Scientist: The surface this nanobody covers on ZapC, a cell division protein from Aliivibrio salmonicida, includes strands, their connecting loop and a nearby helix.

The target sequence is: MLKPSDTWSWYYDNKAQSLMLDLGMDMVFCVNLSPKVLINSAFDDCKFSVDDASAYQMFVEHISYLPLSEPRKVELALNCVAARRFHKPMLPKSWFFETQGAGYYPEEGEIVSLKNDLGEGHFIIVENYECASMCMLVDMDAFALNPTKYMAFCEPIKVMNDRMAKMQVVNSSYYALVG

The starting binder is: EVQLVESGGGVVQPGRSLRLSCAASGFTIEFFVMHWVRQAPGKGLEWIGYIDPDGNTKYNPSLKSLVTISRDDSTNTLYLQMNSLRAEDTAIYYCAKLADEKGFFRDRPNRDYWGKGTLVTVSS

Numbering runs sequentially along each chain, without an antibody scheme. How do the two meet?

Colleague: CDR3 pairs with the backbone of target V28 and C30, while CDR1 and CDR2 meet the helix around target P71. All structures and binding outcomes here are computed predictions, not measurements.

Scientist: In CDR3, G103 grazes target C30, while R108 contacts target Y11, D26 and V28 and salt-bridges D22. Does G103Y+R108F make the binder stickier?

Colleague: No, it is predicted to be about equally sticky, so the start remains our working design. Y103 skims target R72. F108 loses the salt bridge but keeps a backbone bond to target D26 and lies against M20 and V28, which may compensate.

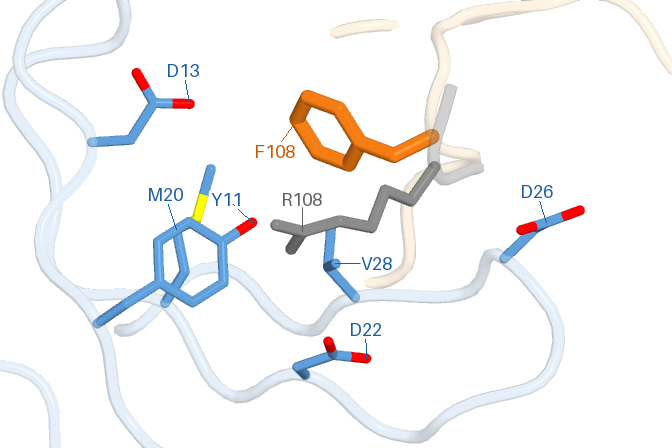
R108F near target M20, D22 and V28, with the old side chain gray, the new orange and target residues blue. Here and below, any dashes link polar atoms that lie close in one sampled model; some don't hold up in repeat predictions, and the text doesn't count them.

Scientist: Binder G26 brushes target M25, F31 rests on target P71 and V74, and F104 meets target F29, C30, N32 and E75. What affinity change is expected for G26V+F31K+F104Y?

Colleague: A large decrease, with no reliable pose. Placing a charge against the nonpolar helix patch may hurt, but any of these mutations could contribute.

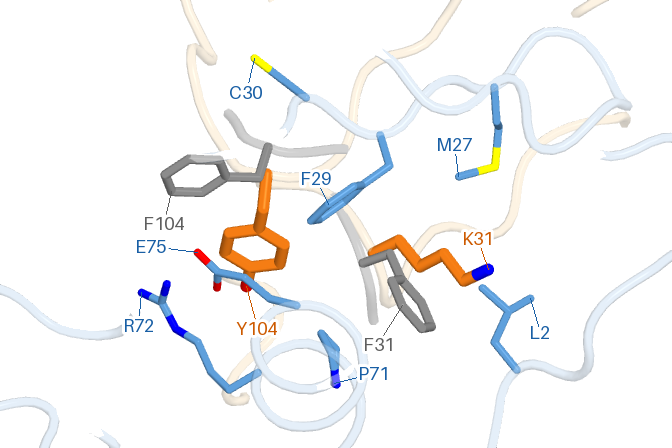
F104Y and F31K near target F29, P71 and E75.

Scientist: E30H+F104L changes that same F104 and binder E30, which touches target P71. Suppose I claim it binds better.

Colleague: I disagree; it is predicted about equal. H30 still touches target P71. L104 keeps target E75 and the backbone bond to C30, suggesting the ring is dispensable.

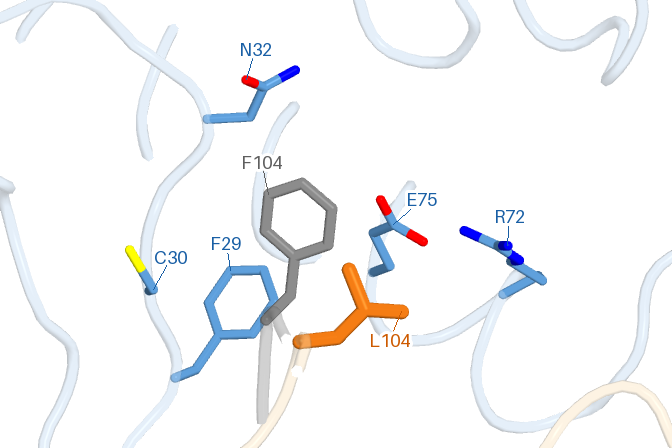
F104L near target F29, C30 and E75.

Scientist: Does E30S+E101F make it stickier? Unlike E30, binder E101 has no consistent partner.

Colleague: No, modelled binding is about the same. S30 hardly reaches target P71, and F101 finds no partner. The binder's N-terminus picks up target D26 as binder R108 releases it, perhaps an even trade.

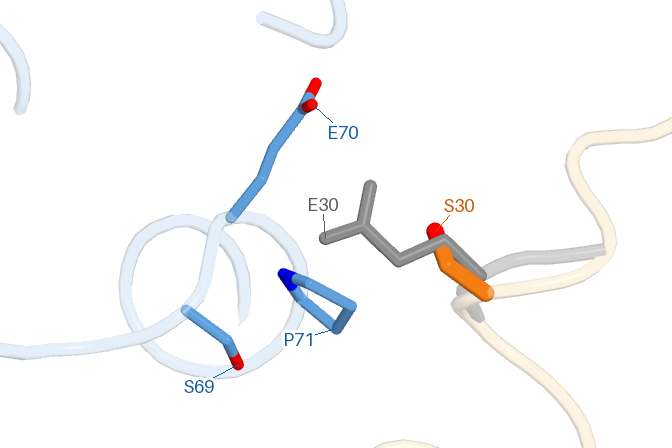
E30S near target S69, E70 and P71.

Scientist: D54 in CDR2 forms a salt bridge with target R72. What is the expected affinity change for D54W?

Colleague: A large decrease, and the binder cannot be placed with confidence. Losing the charge pair, adding a bulky ring, or both could explain it.

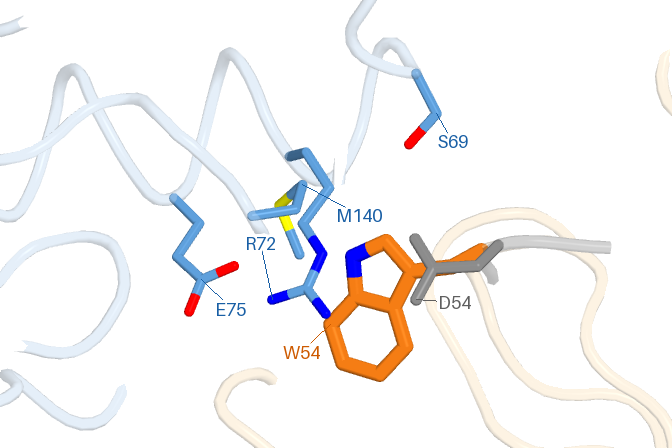
D54W near target S69, R72 and E75.

Scientist: Binder F105 nestles among target L23, F29, P71, V74 and E75, and binder P109 touches target D26. I claim F105L+P109R binds better. Agree?

Colleague: Agreed, it is predicted to bind better and becomes the working design. L105 touches target M27 and F29, while binder F104 gains target P71 and R72. R109 adds a salt bridge to target D26, a plausible benefit, though neither mutation is tested alone.

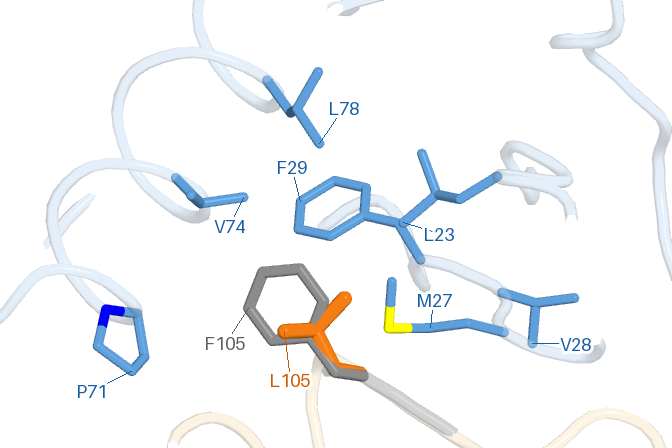
F105L near target L23, M27, F29 and V74.

Scientist: Does F31Y, changing the ring against target P71 and V74, make it stickier?

Colleague: No, about equally sticky in the prediction, so F31 stays. Tyrosine keeps both contacts, suggesting that the ring does the work and the hydroxyl adds little.

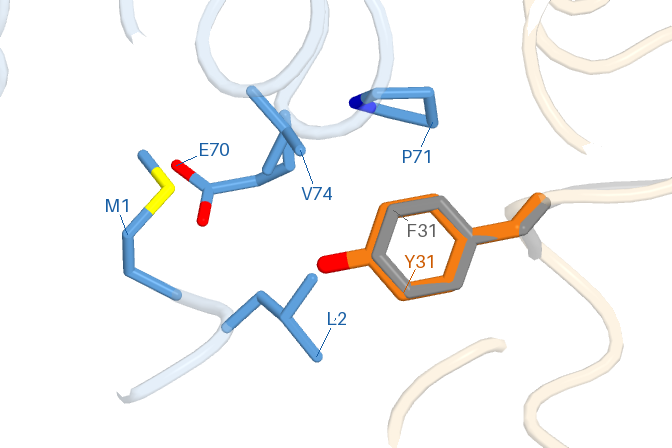
F31Y near target P71 and V74.

Scientist: Binder P53 sits against target P71, and binder R109 pairs with target D26. What affinity change is expected for P53F+R109P?

Colleague: None to speak of. F53 additionally reaches target R72, while P109 gives up the salt bridge. A gain and a loss may cancel, or both may be small.

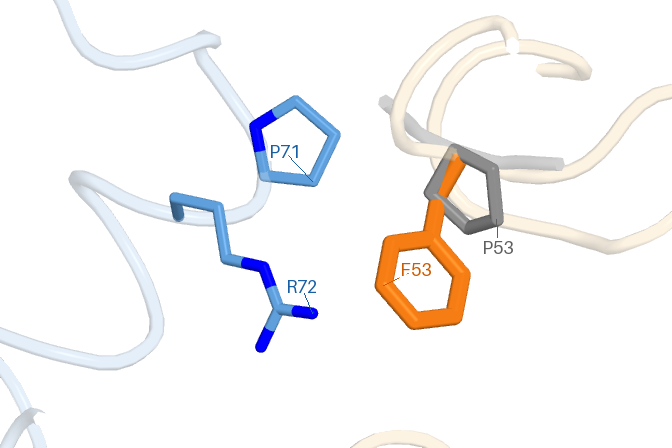
P53F near target P71 and R72.

Scientist: Binder F31 covers target P71 and V74, and binder D54 now bonds to target S69 as well as R72. Would you agree that F31L+D54Q binds better?

Colleague: No, predicted binding is far worse, without a trustworthy pose. Leucine lacks the flat ring and glutamine lacks the charge; either loss could be responsible.

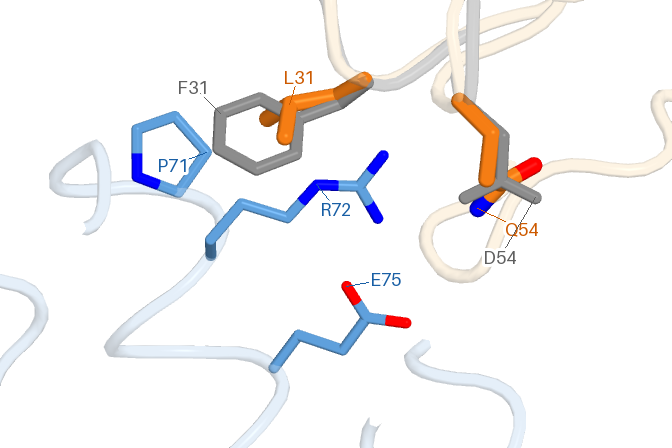
D54Q and F31L near target P71, R72 and E75, with the old binder laid onto the new pose.

Scientist: F31K+R106L replaces that ring along with binder R106, which touches target C30 and bonds to V28 backbone to backbone. Is it stickier?

Colleague: No, it is predicted to be much less sticky, with no dependable pose. Every variant lacking an aromatic residue at binder position 31 fares badly, which implicates the ring without clearing R106L.

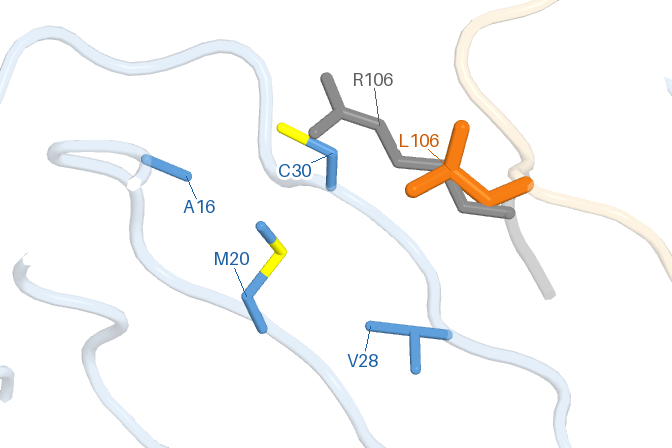
R106L near target M20, V28 and C30.

Scientist: Binder P53 touches target P71, binder F104 meets target F29, C30, P71, R72 and E75, and binder D107 grazes target D26. What affinity change is expected for P53I+F104P+D107L?

Colleague: An increase, making this the working design. I53 contacts target P71 and R72, P104 retains target F29, E75 and the C30 backbone bond, and L107 only brushes the surface. Proline may stiffen CDR3 while isoleucine covers more helix, but their contributions cannot be separated.

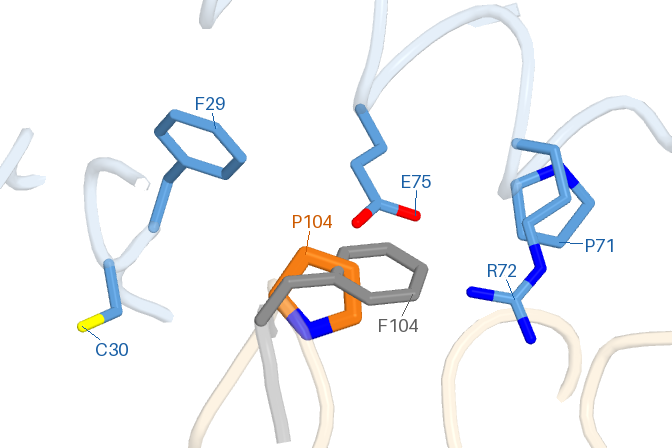
F104P near target F29, C30 and E75.

Scientist: Binder L105 now touches target L23 and F29, while R108 salt-bridges target D22 and bonds to the backbone of M25 and D26. My claim is that L105F+R108K binds better.

Colleague: I agree, predicted binding improves, and both mutations carry forward. F105 regains target P71, V74 and E75. K108 keeps arginine's bonds and also lies against target M25 and V28. Fuller packing at either position could explain the gain.

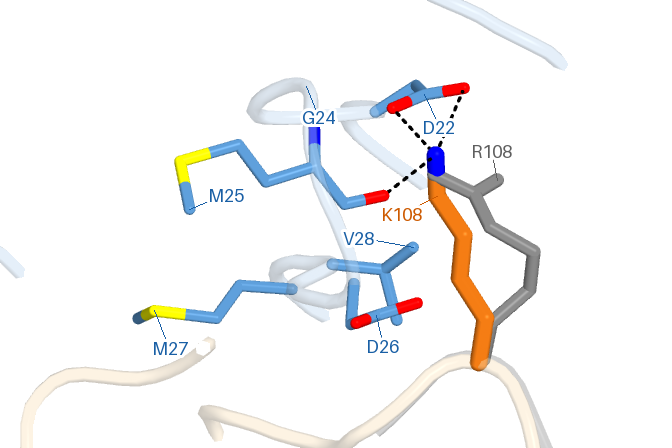
R108K near target D22, M25, D26 and V28.

Scientist: Does E101P+P104F+K108R make it stickier? Binder E101 still lacks a partner, and P104 and K108 have the contacts you describe.

Colleague: No, it is predicted slightly less sticky, so the working design stands. P101 makes no steady contact, and F104 adds target N32. R108 keeps its bonds but loses packing against target M25 and V28. That, or altered loop stiffness, may account for the dip.

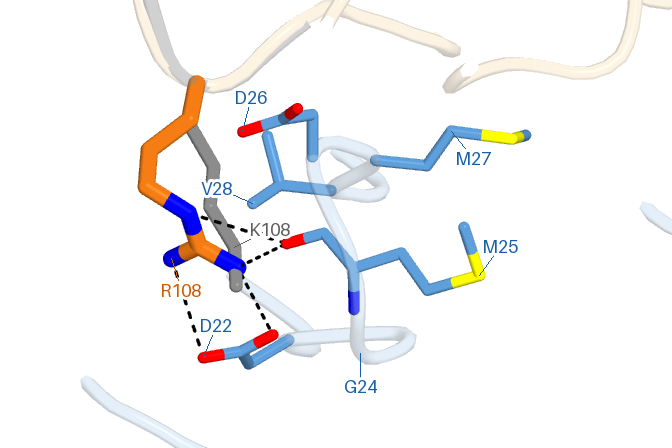
K108R near target D22, M25, D26 and V28.

Scientist: T28 in CDR1 scarcely reaches target M27. What is the expected affinity change for T28I?

Colleague: An increase, and the mutation is kept. I28 settles against target M25 and M27, whose nonpolar side chains probably suit isoleucine better than the smaller, polar threonine.

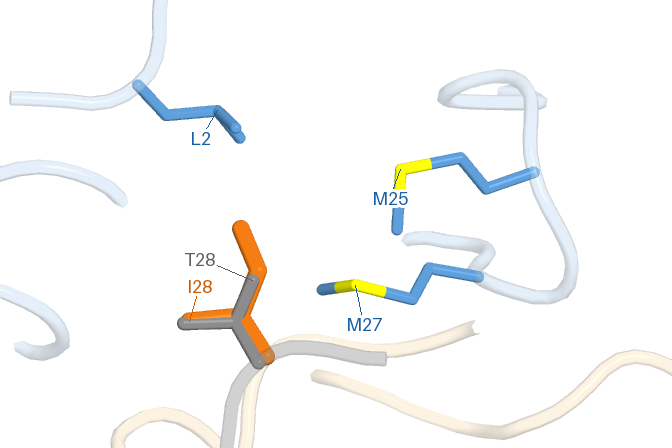
T28I near target L2, M25 and M27.

Scientist: Which design is best overall?

Colleague: The one carrying T28I+P53I+F104P+D107L+R108K+P109R, predicted to bind far better than the start, with a confidently modelled interface.

Its sequence is: EVQLVESGGGVVQPGRSLRLSCAASGFIIEFFVMHWVRQAPGKGLEWIGYIDIDGNTKYNPSLKSLVTISRDDSTNTLYLQMNSLRAEDTAIYYCAKLADEKGPFRLKRNRDYWGKGTLVTVSS

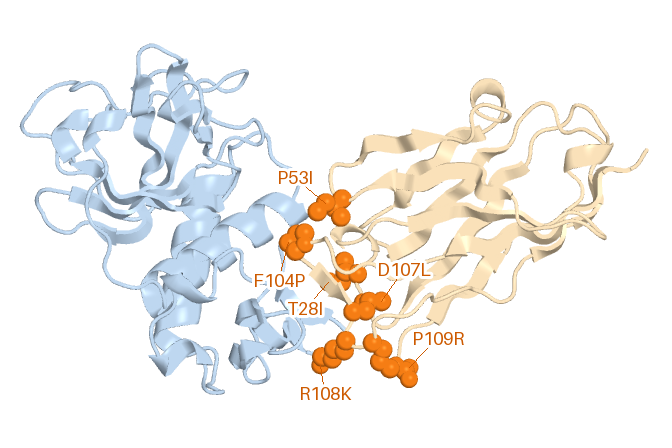
The final complex, with the target pale blue, the binder pale orange and side chains differing from the start as orange spheres.

Scientist: So what does this target want from a binder?

Colleague: At the target helix, the predictions favor an aromatic ring at binder position 31 and aspartate at 54, facing target R72. They also favor nonpolar isoleucine at binder position 28, against the target's methionines.

Along the strand, binder positions 104, 106 and 108 supply backbone bonds, which may be why 104 and 108 accept varied side chains. The best combination has binder I53 on the helix, P104 beside the strand, F105 spanning both, and K108 and R109 near the acidic target D22 and D26, although these preferences come only from combined mutations.

The predictions argue against replacing binder D54 or putting lysine or leucine at 31, and show no benefit from the variants changing binder positions 30 and 101.